# Interface substitutions in a nanobody designed against a PaREP1 domain protein

The starting design was a 124-residue nanobody (VHH) that sat with its CDR2 and CDR3 loops against helices and an adjoining loop of a PaREP1 domain containing protein from Thermoproteaceae. All structures and changes in binding described here came from computation, not from experiment.

Target sequence: MELAIERPLPKPTSADYASASLLEALVETKLAIDFLKRRLTRNAAGKAFQAWKAVLTALLKLELERLKAVAKTEEERRWLEERAVPRVPTSRVVALSQMLREVGYEDVVGATFVALSLHDYQHHSPDSDMALSKFRSREEAAMEIATFLRTVVKYVEKLKGACG

Starting nanobody sequence: QVQLVESGGGLVQAGDSLTLSCAASGRTSSINSMGWFRQHPGKEREFVASISFSFDTTYYADSVKGRFTISRDDVKNMVYLQMNSLKPEDTAVYYCAASHRLSSRIFLSEVVYWGQGTQVTVSS

Modelled complex:
């Protein structure tokens, strides 16, 4: 069953917008899996990173008021209040993850560093014989990407229940 | 529709350990996190520790990190607070709390069910 690709996106409200971001995460996850089946591990890593950014965007929208309550600077609060950004930019994923940890998402920072490592892997030289320093082999890269995608799916499933 | 019952409070000396228990009963399916707040005389209830059932993660107030450990037994619907290296400042009424929140941090306004409270007194 094709989940979100054939459906119109809901109108943006905090709950509806979070749901659209979760659907985006699933679409990116499906693309990552397709790339893994085709042994295109760098492409798969890129999609896995995009899937995780979509999860972070969903968390931002779902937790906005709590994030505002723990913001430490006026710059942080202003950014949160102006949250017109349709997705979290790569330069902010660690900072947002740290804020999410402060409201009780303890594992998000670690997951974000894994995602950034996959982002970095995506941009290395062509991987014809697995001479990359980051992973021992293409097979090891695929295993780590698949493991990370299970984390993405876990978050999507848990957060979709909150969206109702 | 959810009842929370604390046990395990008492009088101990500084440096001692104590374990609080909270039994949850009733219609618990909507409870996504549980934890502990405490109330010093004349003060508002303050957060101590909590555990997310959704993510199996924990969150601790800075004042108790490294000394207190929260855990759960989902078969028995029990949540425990192991309190080590107790200080006189830990003297308070401890309340079990439940929330619909998915994350492990529970803000005071988000508590939907409270227990009756159990007194912990730490003498010097």

Numbering is sequential along each chain and follows no antibody scheme. In CDR3, binder S103, S104 and R105 hydrogen-bonded to the target backbone from E102 to G104. Binder R101, F107 and E110 gathered around target R66, while binder L102 reached target L159 and A162. In CDR2, F55 lay against target Y105, Y155 and K158, T57 rested on target E106, and Y59 hydrogen-bonded to the backbone of target E102. Each step was built on, and compared with, the baseline, meaning the best design up to that point.

## Step 1: L102->V

The CDR3 substitution L102->V was predicted to improve binding. Leucine had touched target L159 and A162; valine kept A162 and exchanged L159 for target Y105. Binder S54 also came into contact with target K158. The shorter, branched side chain may have fitted more easily beside the tyrosine ring while keeping the contact nonpolar. This variant became the baseline.

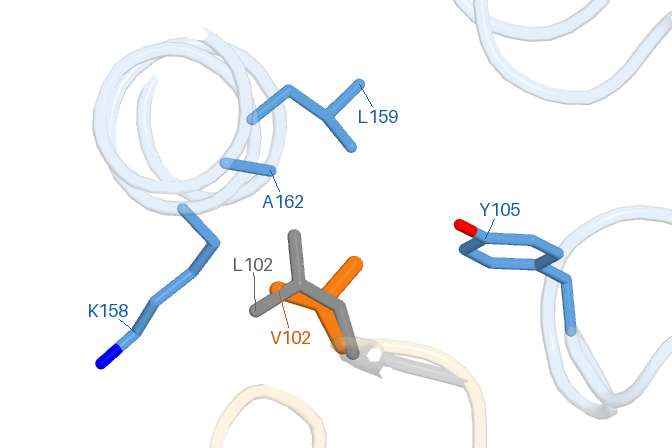
L102->V beside target Y105, K158, L159 and A162, with the old side chain in gray, the new one in orange and target residues in blue. In every panel, a dashed line is a polar contact in that particular model; some don't hold up in repeat predictions, and the text doesn't count them.

## Step 2: S54->K and F55->Q

Together, S54->K and F55->Q in CDR2 were predicted to impair binding severely and were not kept. The variant could not be placed reliably on the target, so its contacts were unknown. Glutamine removed the ring that had lain against target Y105, Y155 and K158, and lysine brought a positive charge to a position beside K158. Either could have been responsible.

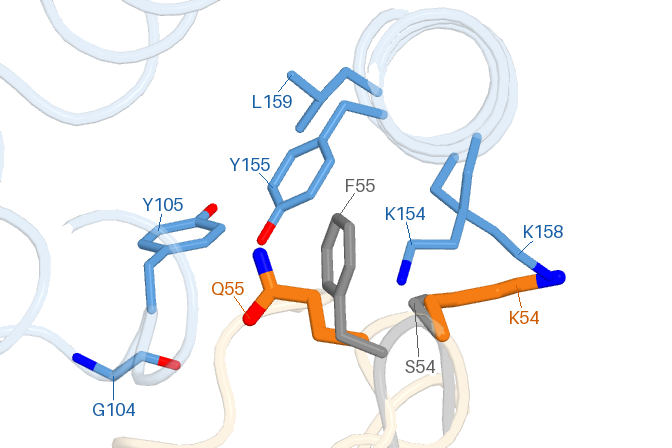
F55->Q and S54->K, overlaid on the earlier design's pose, near target Y105, Y155 and K158.

## Step 3: S54->Y, R105->K and E110->D

A variant combining S54->Y in CDR2 with R105->K and E110->D in CDR3 was far inferior by the score, and the baseline stood. No dependable binding geometry emerged. Tyrosine added bulk near target K158, lysine lacked the guanidinium group of an arginine that had bonded to target E102, and aspartate shortened the acid paired with target R66. Their effects could not be separated.

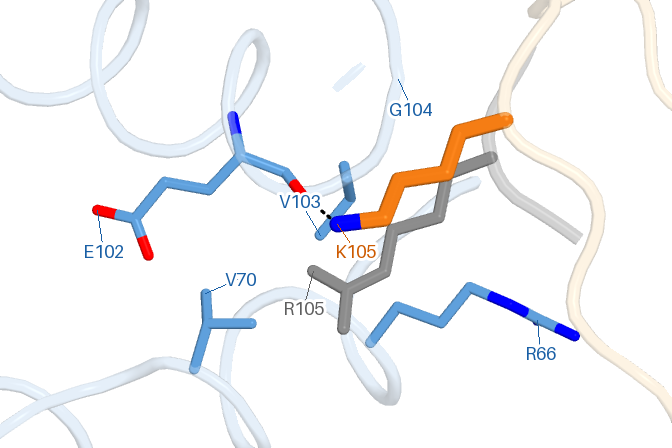
R105->K with target R66, V70, E102, V103 and G104.

## Step 4: R105->G

On its own, R105->G in CDR3 was predicted to destabilize the complex greatly and was discarded. Arginine had hydrogen-bonded to the backbone of target E102, rested against V103 and bonded through its own backbone to target R66. The glycine variant had no well-defined placement. Loss of the side chain, added loop flexibility, or both may have unsettled CDR3.

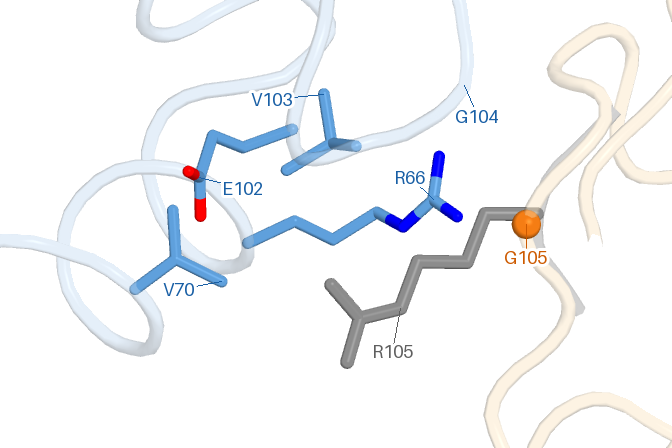
R105->G, superimposed on the earlier design's pose, near target R66, E102 and V103.

## Step 5: T57->I and F107->K

Pairing T57->I in CDR2 with F107->K in CDR3 was computed to be highly unfavorable, so neither was retained. In the baseline, T57 touched target E106 and F107 lay along target R66; the variant's position was uncertain. Replacing an aromatic ring with a cation next to an arginine was a plausible cause, although the isoleucine may also have contributed.

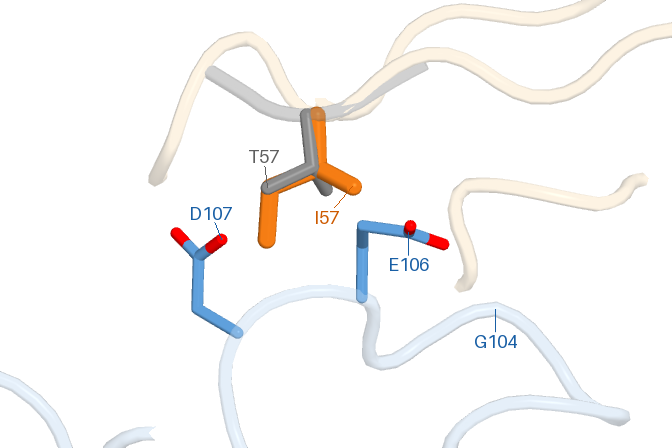
T57->I, overlaid on the earlier design's pose, with target G104, E106 and D107.

## Step 6: F55->N, T57->S and V102->S

The substitutions F55->N and T57->S in CDR2 and V102->S in CDR3 were predicted to impair binding greatly, leaving the baseline unchanged. The modelled complex was too uncertain to assign contacts. Binder F55 and V102 had together covered target Y105, Y155, K158 and A162, and small polar side chains probably suited this largely nonpolar surface poorly. No single substitution could be blamed.

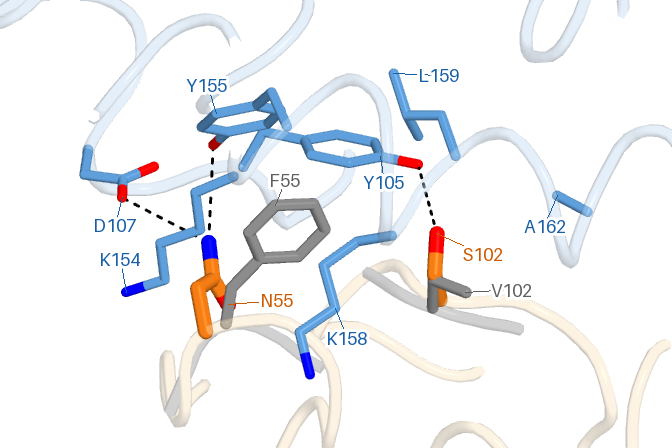
F55->N and V102->S near target Y105, Y155, K158, L159 and A162.

## Step 7: R105->F

The CDR3 variant R105->F was much inferior by the score and was set aside. Phenylalanine preserved the backbone hydrogen bond to target R66 and leaned on that residue, but lost the bond to target E102 and the contact with V103. Binder Y59 also lost its bond to E102, and binder S54 left target K158. Bulk alone apparently could not replace a long side chain able to donate hydrogen bonds.

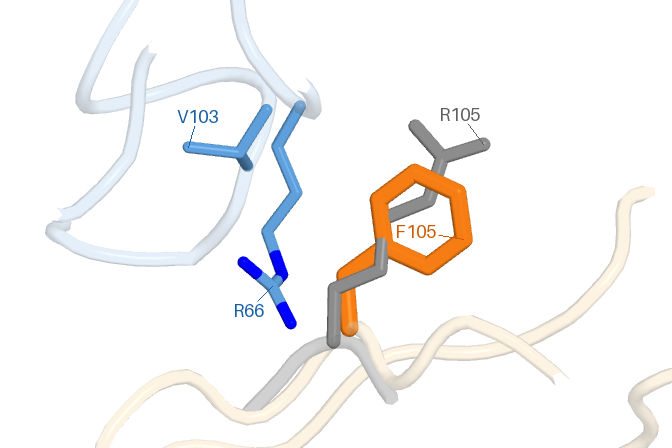
R105->F with target R66 and V103, the old binder superimposed on the new pose.

## Step 8: S54->R and T57->I

In CDR2, S54->R with T57->I was predicted to destabilize the complex markedly and was not adopted. R54 formed hydrogen bonds to the backbone of target K158 and K160, and I57 touched target E106 as threonine had. Binder V102, however, lost contact with target Y105. The new bonds may have come at the expense of nonpolar packing, but neither substitution was tested alone.

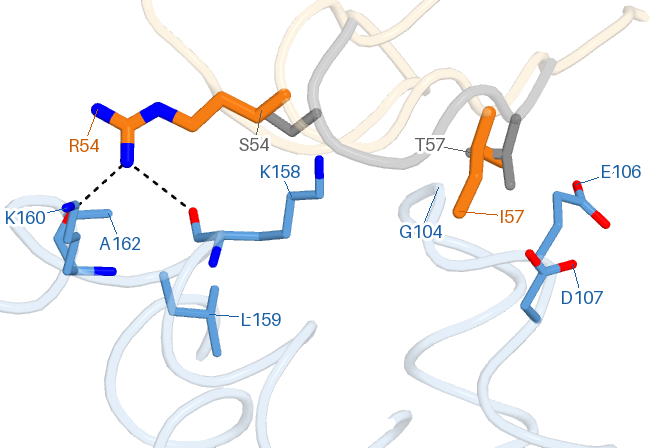
S54->R and T57->I with target E106, K158, K160 and neighboring residues.

## Step 9: S54->E

The single CDR2 substitution S54->E was computed to be unfavorable, and serine was retained. Glutamate might have been expected to pair with target K158, yet no salt bridge appeared. Instead, a hydrogen bond from the binder backbone replaced serine's packing against that lysine. These contacts did not clearly explain the decline.

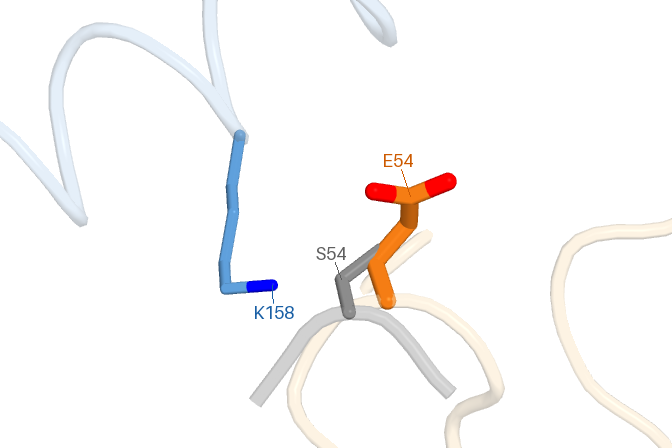
S54->E beside target K158.

## Step 10: R101->T, S103->A and E110->D

Combining R101->T, S103->A and E110->D in the binder's CDR3 was predicted to stabilize the complex. Binder R101 had formed a salt bridge with target E63 but also sat close to the like-charged R66; threonine only grazed both. A103 gave up serine's hydrogen bonds to target R66 and V103 while staying against G104 and Y105, and D110 maintained the salt bridge to R66.

Elsewhere, binder F107 gained contact with target V103, and binder S54 exchanged packing against K158 for a backbone hydrogen bond. Binder T57 drew away from target E106, and Y59 lost its bond to target E102. Relief of repulsion near R66 may have outweighed these losses, although the gain belonged to the set as a whole. All three substitutions entered the baseline.

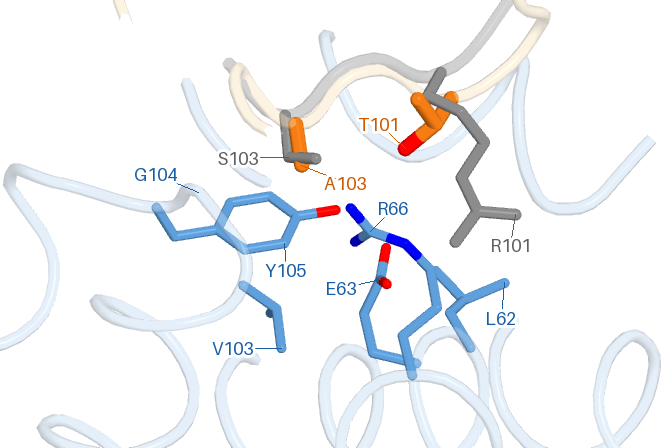
Binder S103->A and R101->T near target E63, R66, V103, G104 and Y105.

## Step 11: R105->S

Introducing R105->S into CDR3 was predicted to impair binding severely, so arginine stayed. No trustworthy arrangement of the complex was obtained. Serine can donate a hydrogen bond, but it was probably too short to reach the backbone of target E102 or to cover V103 as arginine had.

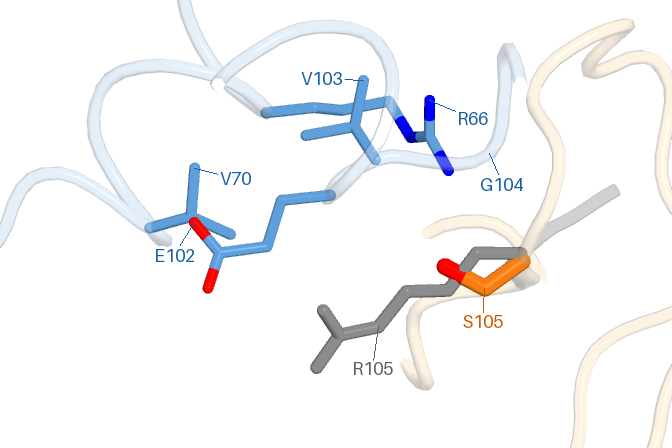
R105->S, placed on the earlier design's pose, near target R66, E102 and V103.

## Step 12: T57->G and Y59->W

The CDR2 pair T57->G and Y59->W was superior by the score. By this stage both original residues made only marginal contact with the target. Tryptophan lay against target R101, E102 and G104, whereas glycine had no persistent partner. Binder S54 and S104 also gained packing against target K158 and G104, respectively. The broad indole plausibly filled space that tyrosine had left open, and glycine may have made room, though their contributions were not isolated. Both were carried forward.

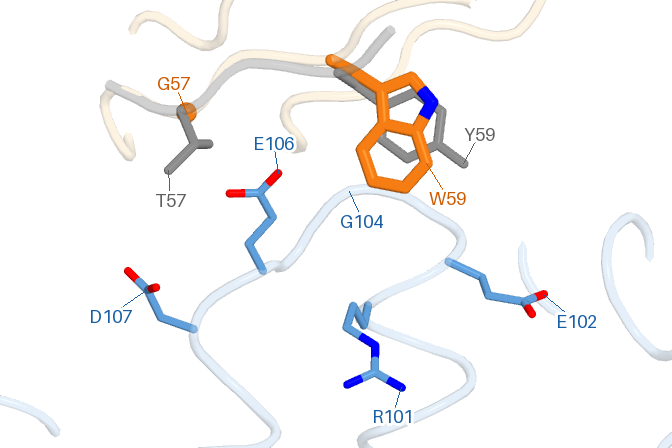
Y59->W and T57->G with target R101, E102, G104, E106 and D107.

## Step 13: T58->W, T101->I and A103->R

Adding T58->W in CDR2 with T101->I and A103->R in CDR3 was computed to be strongly unfavorable, and the baseline was kept. W58, like threonine, only brushed target E106, and I101 made no lasting contact. R103 formed a salt bridge with target E63 and touched V103, G104 and Y105, but placed a positive charge near target R66.

Binder S109 gained a hydrogen bond to R66, while S54 lost its bond to target K158, and F55 and S104 lost packing against target L159 and G104, respectively. Crowding and renewed repulsion were possible causes, with no one substitution singled out.

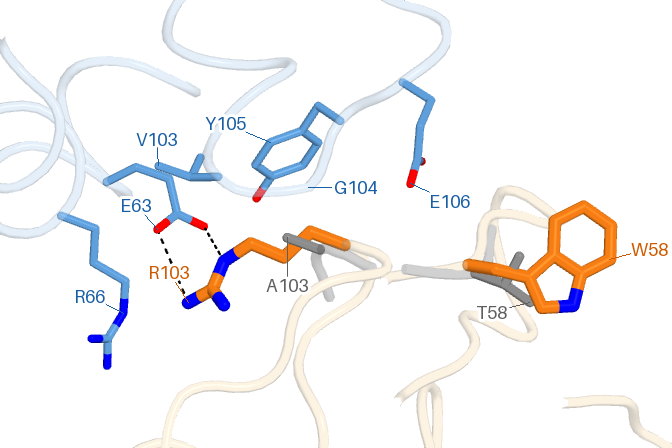
A103->R and T58->W near target E63, R66, V103, G104, Y105 and E106.

## Step 14: D110->Y

The CDR3 substitution D110->Y was predicted to destabilize the complex greatly and was rejected. Tyrosine rested against target R66 but could not reproduce aspartate's salt bridge. Binder T101 gained a hydrogen bond to R66, and binder F55 lost contact with target Y105. The result suggested that position 110 served mainly to supply a negative charge opposite the arginine.

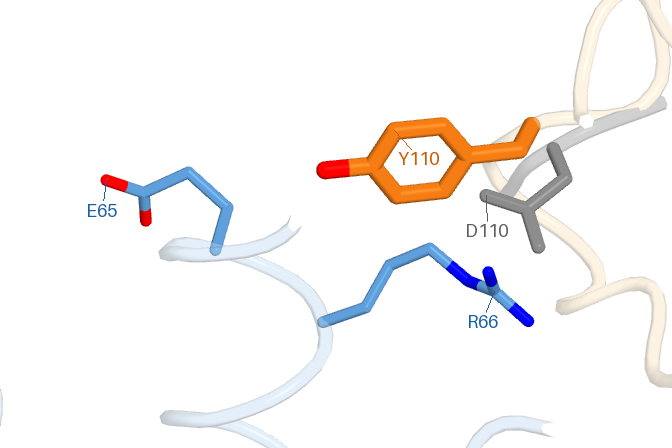
D110->Y beside target E65 and R66.

## Step 15: S54->G and R105->K

With S54->G in CDR2 and R105->K in CDR3, the design was far inferior by the score and was not pursued. Glycine scarcely reached target K158. Lysine kept the backbone bond to target R66 and the contact with V103, but not the bond to E102. Binder F55 shifted from target Y105 and L159 toward K154, and F107 lost target V103. Positive charge alone seemed insufficient at position 105, although the glycine may have shared responsibility.

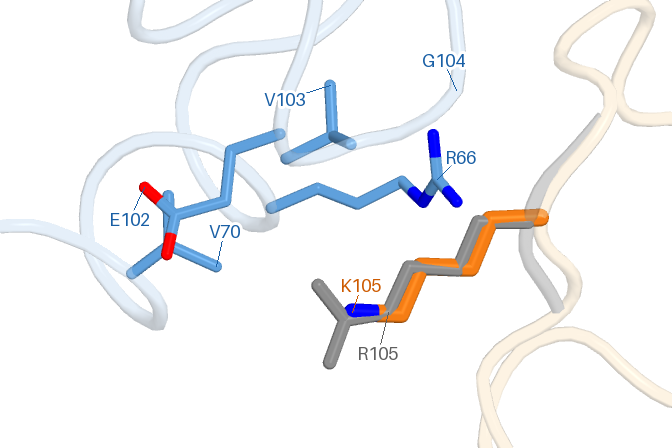
R105->K among target R66, V70, E102, V103 and G104.

## Step 16: F107->L

In CDR3, F107->L was predicted to impair binding, and phenylalanine remained. The ring had spanned target R66, A69, V70 and V103, whereas leucine reached only R66 and V70. New packing of binder W59 against target E106 and of D110 against R66 did not compensate. This patch appeared to favor a broad, flat side chain over a smaller aliphatic one.

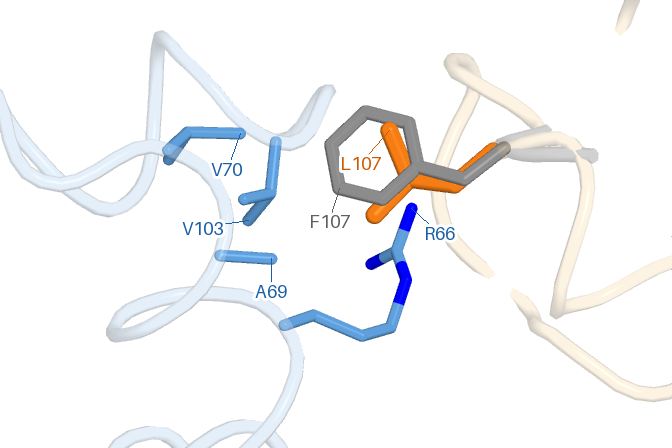
F107->L with target R66, A69, V70 and V103.

## Step 17: F55->P, S104->N and F107->A

The combination of F55->P in CDR2 with S104->N and F107->A in CDR3 was computed to be very unfavorable and was dropped. The variant could not be positioned with any certainty. It lacked the rings that had covered the patches around target Y155 and V70, and it enlarged a serine closely bonded to target G104. Any of these changes, or proline's constraint on the backbone, could have disrupted the fit.

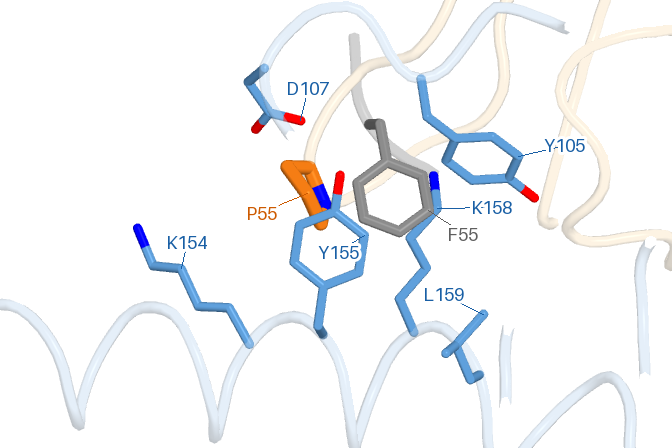
F55->P near target Y105, Y155, K158 and L159.

## The final design

The best design was the baseline established in step 12. It carried T57->G, Y59->W, R101->T, L102->V, S103->A and E110->D, was far superior to the starting nanobody by the score, and had a confidently predicted interface.

Final nanobody sequence: QVQLVESGGGLVQAGDSLTLSCAASGRTSSINSMGWFRQHPGKEREFVASISFSFDGTWYADSVKGRFTISRDDVKNMVYLQMNSLKPEDTAVYYCAASHTVASRIFLSDVVYWGQGTQVTVSS

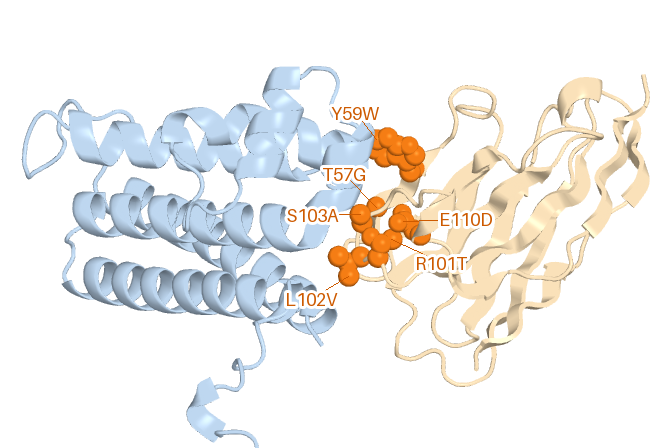
The whole final complex, with the target in pale blue, the binder in pale orange and side chains that differ from the start as orange spheres.

## What the target wants from a binder

The predictions favored a CDR3 fastened to the target backbone, with binder S104 bonded to target G104 and binder R105 to target E102. Arginine at 105 had the strongest support, since glycine, serine and phenylalanine were each highly unfavorable alone, as were both combinations containing lysine. Around target R66, they favored an acid at binder position 110 and an aromatic ring at 107.

Nonpolar contacts completed the preferred interface: binder F55 against target Y105, Y155, K158 and L159, and a compact valine at binder position 102 beside Y105. The best design also had tryptophan at 59, serine at 54 and small residues at 57, 101 and 103, although the evidence for positions 55, 57, 59, 101, 103 and 104 came only from combined substitutions.

The predictions argued against replacing binder R105, removing the charge at 110, shrinking either interface phenylalanine or enlarging S54. More tentatively, they disfavored positive side chains at binder positions 101, 103 and 107, close to target R66.